The target was a carrier domain-containing protein from Bacillota.

Target sequence: MQEIKEIKNEIRSYMKENFLFGYKDDELLDDTSFLEIGVLDSTGIMELVAFLEREFKISVLDEEIIQENLDSIDLISDYLLKKLA

Starting antibody Fv, with heavy (HC) and light (LC) chains each numbered sequentially: VH: DVQLQESGPSLVKPSQTLSLTCSVTGDSTSSYYWSWIRKFPGNRLEYMGYVDDDGETYYNPSLKSRISITRDTSKNQYYLDLNSVTTEDTATYYCANGRPRYWGQGTLVTVSA VL: DIVLTQSPATLSVTPGNSVSLSCRASQSVSVFFHWYQQKSHESPRLLIKYIKVRESGIPSRFRGRGRGTRFRLSINSVETEDFGMYFCQQGFSDLPTFGGGTKLEIK

Here is the predicted structure of the unmutated complex.
């Protein structure tokens, strides 16, 4: 609960630095769909997965690379907590 | 990476207010919590409180009537004020960021007449 | 407050040998459990976050494990630069708390 906001900020910072160059900070809310705003393509998704695997030392299985796990900061945070447990 | 540096007095008299500044450099956007932590003689660490990116504060209940943590984002600084100090407040004070992930160098503050 | 109890208080080891440090929480802290190292005259350094995730630049000889209320830090083949204090920390509650520390010293 308390540290979930820190995890979300780590994800937000990664997204802004790598996919949102030139966008304003207030355009990326925790529930903003990455698909709907067009910030990720297939290469970008795999870069995001590599970041998660490196930063949190988890293994992201191919079947886990889905919208329900990765399409927003909130979804990634929920997915990470499951993988870290 | 984030660098944190404490500044302020190293000696404070009892009953006075201890005031410290944390100066932040580097990319701090990944961290949500901006905290103060102190280490007493004997190696006990105490989390004092934080101010977060939303401007909300949380204070250790043992300190809540005496502590204030504030932030000036335009200067990239945040501050500790601890009122009515006693010799029991002698400690090394750290500013820290994240869970914490980054720590300042620490500054020893002695409370002595 | 969530109390973290570290044991042992002091651990003497010859370089090259392996050690394990324990930390017990008074209640479950989920995954919000971390280890810090503090060498003499230095600030604390995050070693392991979320029970088992090594921070960048931390050697693989440091390994974290545990769940619920019981946690351990292992150091395989201790090196001379590893001596110092080790603190556990929980971030689950509104008030983060630290253990009392384990001093790792040369035997």

All structures and binding effects described here were predicted by computation, not measured at the bench.

## Round 1: HC 31 and LC 94

The replacements were HC S31→R + LC D94→G. The serine, in CDR-H1, had hydrogen-bonded to target E6 and made a backbone hydrogen bond with target N9, while the aspartate had only grazed target Q2. The variant ranked far lower than the starting design, which remained the current lead. It could not be placed reliably on the target, so no contacts explained the drop.

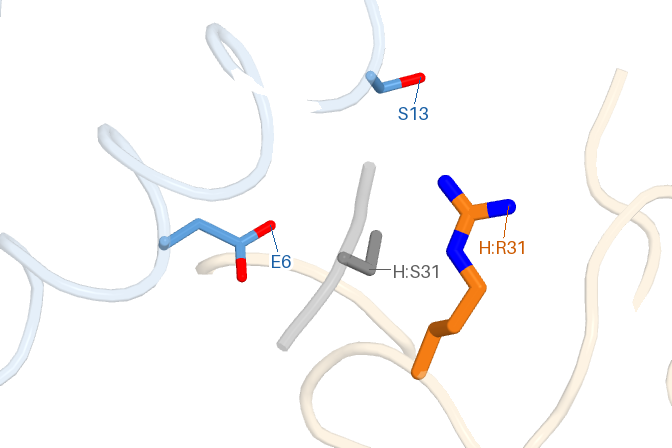
HC S31→R laid onto the earlier pose near target E6 and S13, with the old side chain gray, the new one orange and target residues blue. Each close-up shows one of several predicted models, with close polar atoms joined by dashes; the discussion ignores those that don't recur across predictions.

## Round 2: HC 33 and LC 96

HC Y33→A + LC P96→K replaced a tyrosine that lay against target Q2 and E6, hydrogen-bonding to the Q2 backbone, and a proline with no lasting contact. The pair was computed to be favorable and became the current lead. HC A33 still touched target Q2 and made a backbone hydrogen bond with E6, while LC K96 hydrogen-bonded to target Q2. A smaller side chain may have let the loop settle against the helix, though the lysine could equally have supplied the gain.

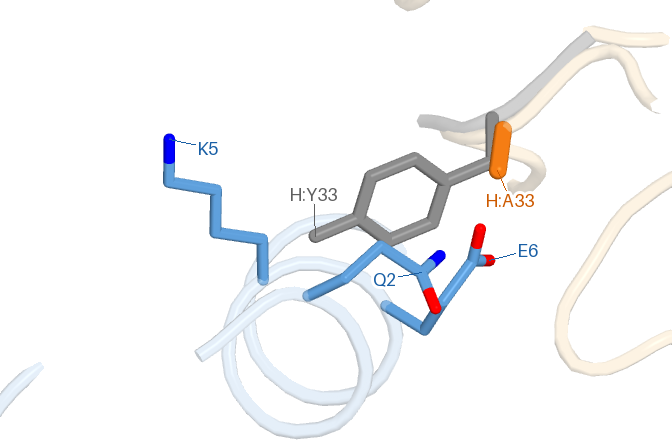
HC Y33→A with target Q2, K5 and E6.

## Round 3: HC 30 and LC 32

Next came HC S30→R + LC F32→I. The serine had contacted target N9 and E10, and the phenylalanine had covered target M1, E3, I4 and L81. This design ranked lower and was dropped. The arginine formed a salt bridge with target E17, but the isoleucine reached only target E3, and HC T29 lost its hydrogen bond to target S13. Losing hydrophobic cover plausibly outweighed the new charge pair.

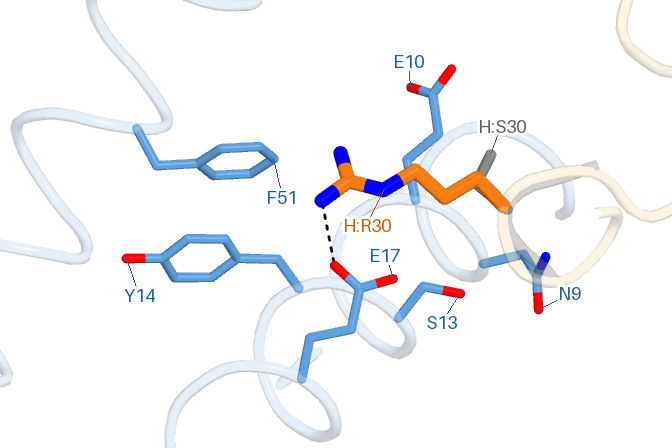
HC S30→R near target N9, E10, S13 and E17.

## Round 4: HC 50 and 98

HC Y50→N + HC G98→T altered a tyrosine resting on target Q2 and a glycine that skimmed target Q2 and E6. The change was expected to hurt and was not kept. The asparagine hydrogen-bonded to target Q2 and the threonine pressed against target E6, but HC Y32 and HC A33 both lost their backbone hydrogen bonds with that glutamate. The added bulk may have displaced CDR-H1.

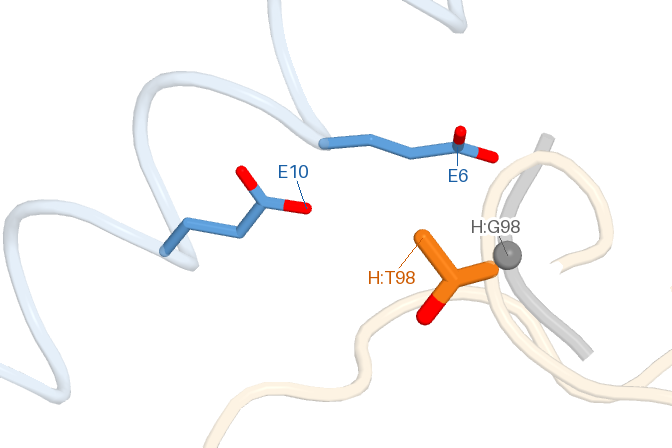
HC G98→T beside target E6 and E10.

## Round 5: LC 32 and 34

LC F32→Y + LC H34→Y changed the ring covering target M1, E3, I4 and L81, and a histidine hydrogen-bonded to target E3. The result was computed to be unfavorable, so the current lead stood. LC Y34 kept that bond, while LC Y32 no longer touched target I4. A hydroxyl may have suited this greasy patch poorly, but so small a contact change explained little.

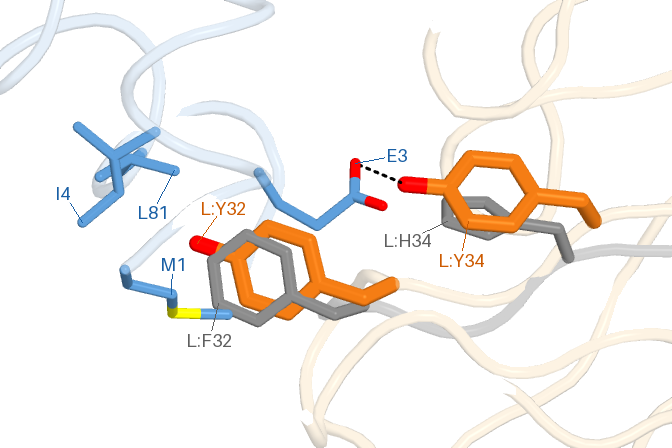
LC F32→Y + LC H34→Y with target M1, E3, I4 and L81.

## Round 6: HC 29, 30, 32 and LC 91

This round combined HC T29→S + HC S30→K + HC Y32→K + LC G91→R. The old HC residues had lined the target helix at K5, E6, N9, E10 and S13, and the glycine had brushed target E3. The variant ranked far lower and was discarded. No dependable binding geometry emerged. Removing the ring at HC 32 was one possible cause, inseparable from the crowd of new positive charges.

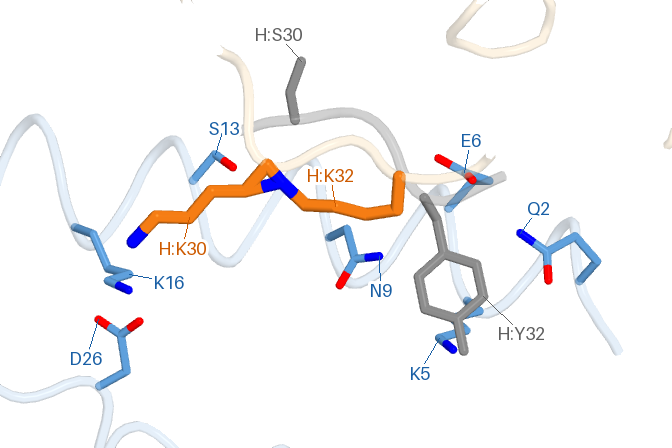
HC Y32→K + HC S30→K near target K5, E6, N9 and S13.

## Round 7: LC 54 and 92

LC R54→S + LC F92→S removed an arginine at the fringe of target K57 and a phenylalanine lying on target M1. The design ranked about level with the current lead, which was retained. Each serine made only glancing contact with the same neighbor, suggesting that neither large side chain was essential.

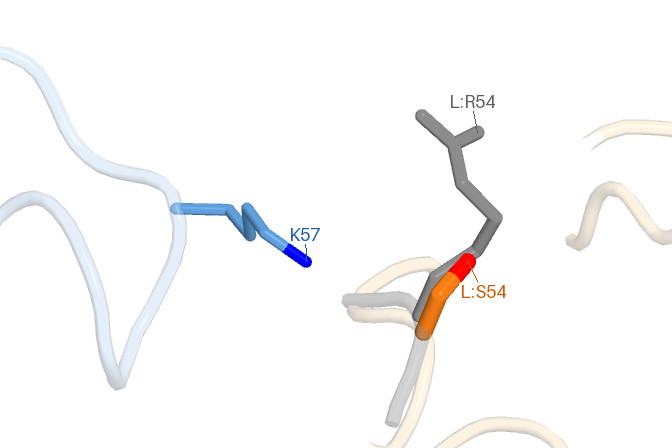
LC R54→S beside target K57.

## Round 8: HC 32 and LC 92

In HC Y32→F + LC F92→Y, the outgoing tyrosine had lain across target K5 and E6 and hydrogen-bonded to K5, and the outgoing phenylalanine had touched target M1. The pair was expected to help and became the current lead. HC F32 gave up the bond to target K5, kept a backbone hydrogen bond with E6 and extended its packing to Q2. LC Y92 made no persistent contact. A purely nonpolar ring may have fitted the helix better, although neither replacement was tested alone.

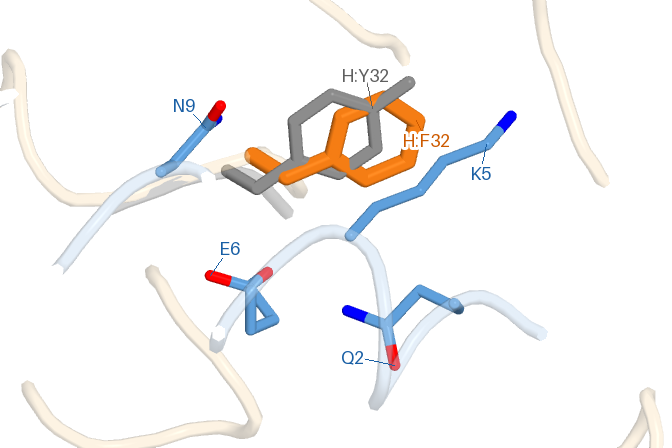
HC Y32→F with target Q2, K5, E6 and N9.

## Round 9: HC 31 and LC 32

HC S31→N + LC F32→S replaced a serine with a backbone hydrogen bond to target N9 and the ring then resting on target E3 and L81. The combination was computed to be strongly unfavorable and was set aside. Its position on the target was uncertain, but as in round 3, stripping the ring from LC 32 could have cost hydrophobic packing.

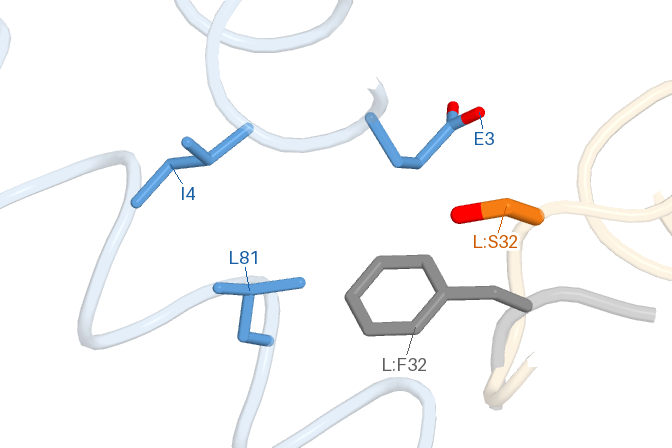
LC F32→S near target E3, I4 and L81.

## Round 10: HC 30 and 100

HC S30→T + HC P100→L involved a serine against target E10 and a CDR-H3 proline without a regular partner. The effect was computed to be roughly neutral, leaving the current lead in place. The threonine made a backbone hydrogen bond with target N9, HC T29 lost its bond to target S13, and the leucine found no steady contact. Gains and losses apparently balanced.

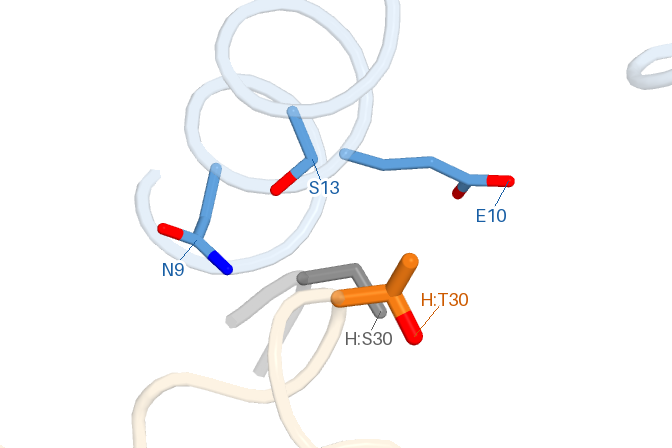
HC S30→T with target N9, E10 and S13.

## Round 11: HC 29 and 32

The replacements were HC T29→S + HC F32→D. The threonine had hydrogen-bonded to target S13, and the ring had spanned target Q2, K5 and E6. The variant ranked far lower and went no further. The serine scarcely reached target S13. The aspartate hydrogen-bonded to target Q2 but sat close to the similarly charged E6, and HC S31 and HC A33 lost their backbone hydrogen bonds to the helix. Repulsion and lost packing probably loosened the loop.

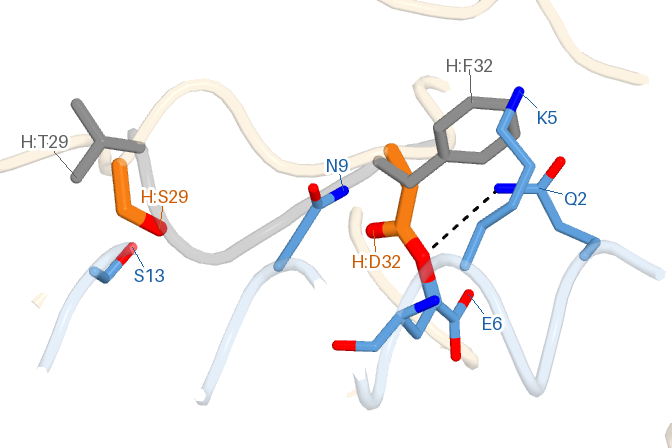
HC F32→D + HC T29→S with target Q2, K5, E6 and S13.

## Round 12: HC 30 and 101

HC S30→T + HC R101→Y changed the serine on target E10 and an arginine salt-bridged to target E55. The pair was expected neither to help nor to hurt appreciably, and was not adopted. The tyrosine merely grazed target E3, while HC T29 and HC T30 gained backbone hydrogen bonds with target N9. Either the salt bridge mattered little or the new bonds compensated.

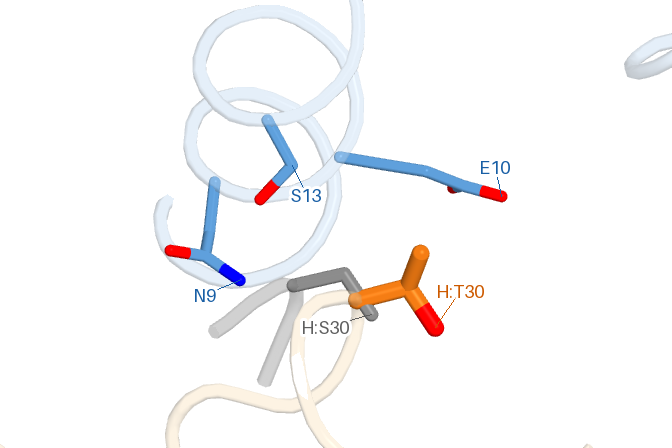
HC S30→T beside target N9, E10 and S13.

## Round 13: HC 29 and 32

HC T29→D + HC F32→L again replaced the threonine bonded to target S13 and the ring over target Q2, K5 and E6. The ranking hardly moved, and the current lead stayed. The aspartate made backbone hydrogen bonds with target N9 and S13, and the leucine lay along target K5, E6 and N9. Set beside round 11, this suggested that HC 32 needed nonpolar bulk more than aromaticity.

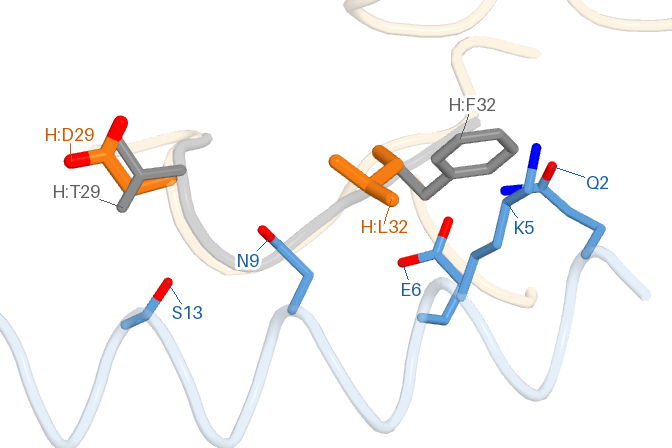
HC F32→L + HC T29→D with target K5, E6, N9 and S13.

## Round 14: HC 32, 33, 101 and LC 95

This round brought HC F32→Y + HC A33→Y + HC R101→Y + LC L95→N. The phenylalanine and alanine had engaged target Q2 and E6, the arginine had paired with target E55, and the leucine had lacked a stable contact. The set was expected to hurt greatly and was rejected. No trustworthy complex was predicted. Restoring both starting tyrosines undid part of each earlier gain, which may have contributed.

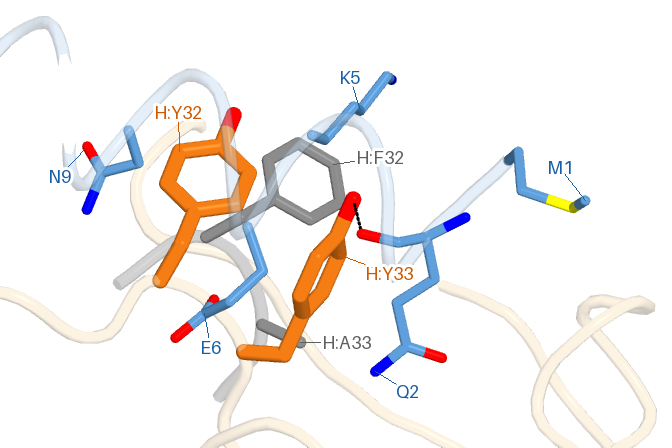
HC F32→Y + HC A33→Y near target Q2, K5, E6 and N9.

## Round 15: HC 50 and LC 91

HC Y50→P + LC G91→D replaced the tyrosine on target Q2 and the glycine just within reach of target E3. The design ranked far lower than the current lead, which was kept. With no credible placement to inspect, the cause remained conjecture: proline could have distorted the strand entering CDR-H2, or aspartate could have repelled target E3.

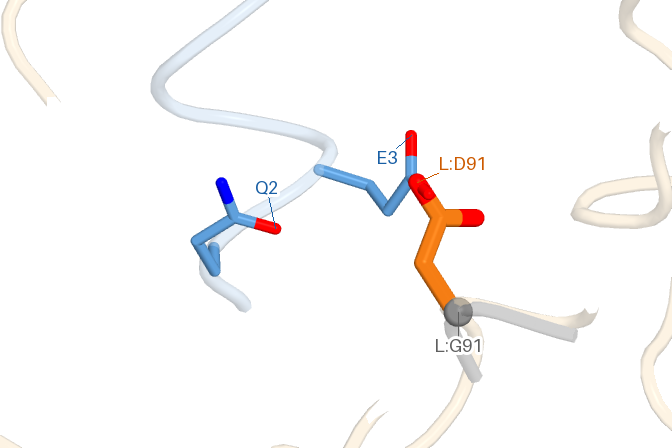
LC G91→D laid onto the earlier pose beside target Q2 and E3.

## Round 16: HC 31, 58, 100 and LC 95

The replacements were HC S31→K + HC Y58→G + HC P100→L + LC L95→N. Of the old residues, only the serine had held a steady contact, its backbone hydrogen bond with target N9. The variant ranked higher and became the current lead.

The lysine only brushed target N9, and the other new residues made no lasting contact. However, HC F32 now lay on target N9, E10 and S13, and HC D27 no longer sat near the like charge of target E17. HC T29 and HC S30 lost their hold on the helix. The gain may have come from repositioning CDR-H1, but no single replacement could be credited.

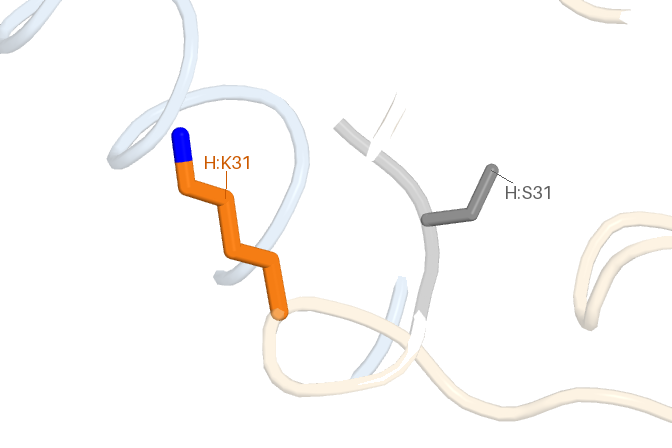
HC S31→K, with the old binder laid onto the new pose and no target residue near enough to draw.

## What the predictions favored

The round 16 design was the best overall and ranked far higher than the start, with a confidently predicted interface. It carried HC S31→K + HC Y32→F + HC Y33→A + HC Y58→G + HC P100→L + LC F92→Y + LC L95→N + LC P96→K.

Final sequence: VH: DVQLQESGPSLVKPSQTLSLTCSVTGDSTSKFAWSWIRKFPGNRLEYMGYVDDDGETGYNPSLKSRISITRDTSKNQYYLDLNSVTTEDTATYYCANGRLRYWGQGTLVTVSA VL: DIVLTQSPATLSVTPGNSVSLSCRASQSVSVFFHWYQQKSHESPRLLIKYIKVRESGIPSRFRGRGRGTRFRLSINSVETEDFGMYFCQQGYSDNKTFGGGTKLEIK

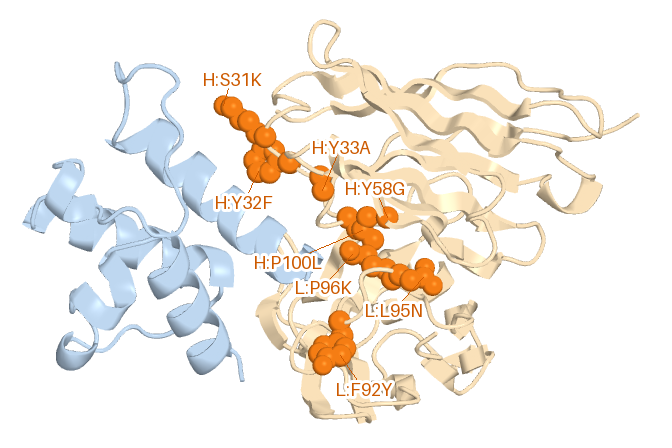
The whole final complex, with the target pale blue, the binder pale orange and side chains that differ from the start as orange spheres.

Along the target's first helix, the predictions favored a bulky nonpolar residue at HC 32, next to a small one at HC 33 with a backbone hydrogen bond to target E6. Complementary charges surrounded them in the final model: HC D52, D53 and D54 paired with target K5, HC R99 with target E10 and E55, and LC K49 with target E55. HC Y50 and LC D94 supplied hydrogen bonds to target Q2, as LC H34 did to target E3.

On the light-chain side, the favored design provided hydrophobic cover. LC F32 lay over target M1, I4 and L81, and LC Y50 over target I7, F56 and L84, flanked by LC V31 and LC V53.

The predictions disfavored designs with a charge at HC 32, a substitute for LC F32 or HC Y50, or a charged side chain in place of LC G91. Each of those warnings rested on replacements made in combination.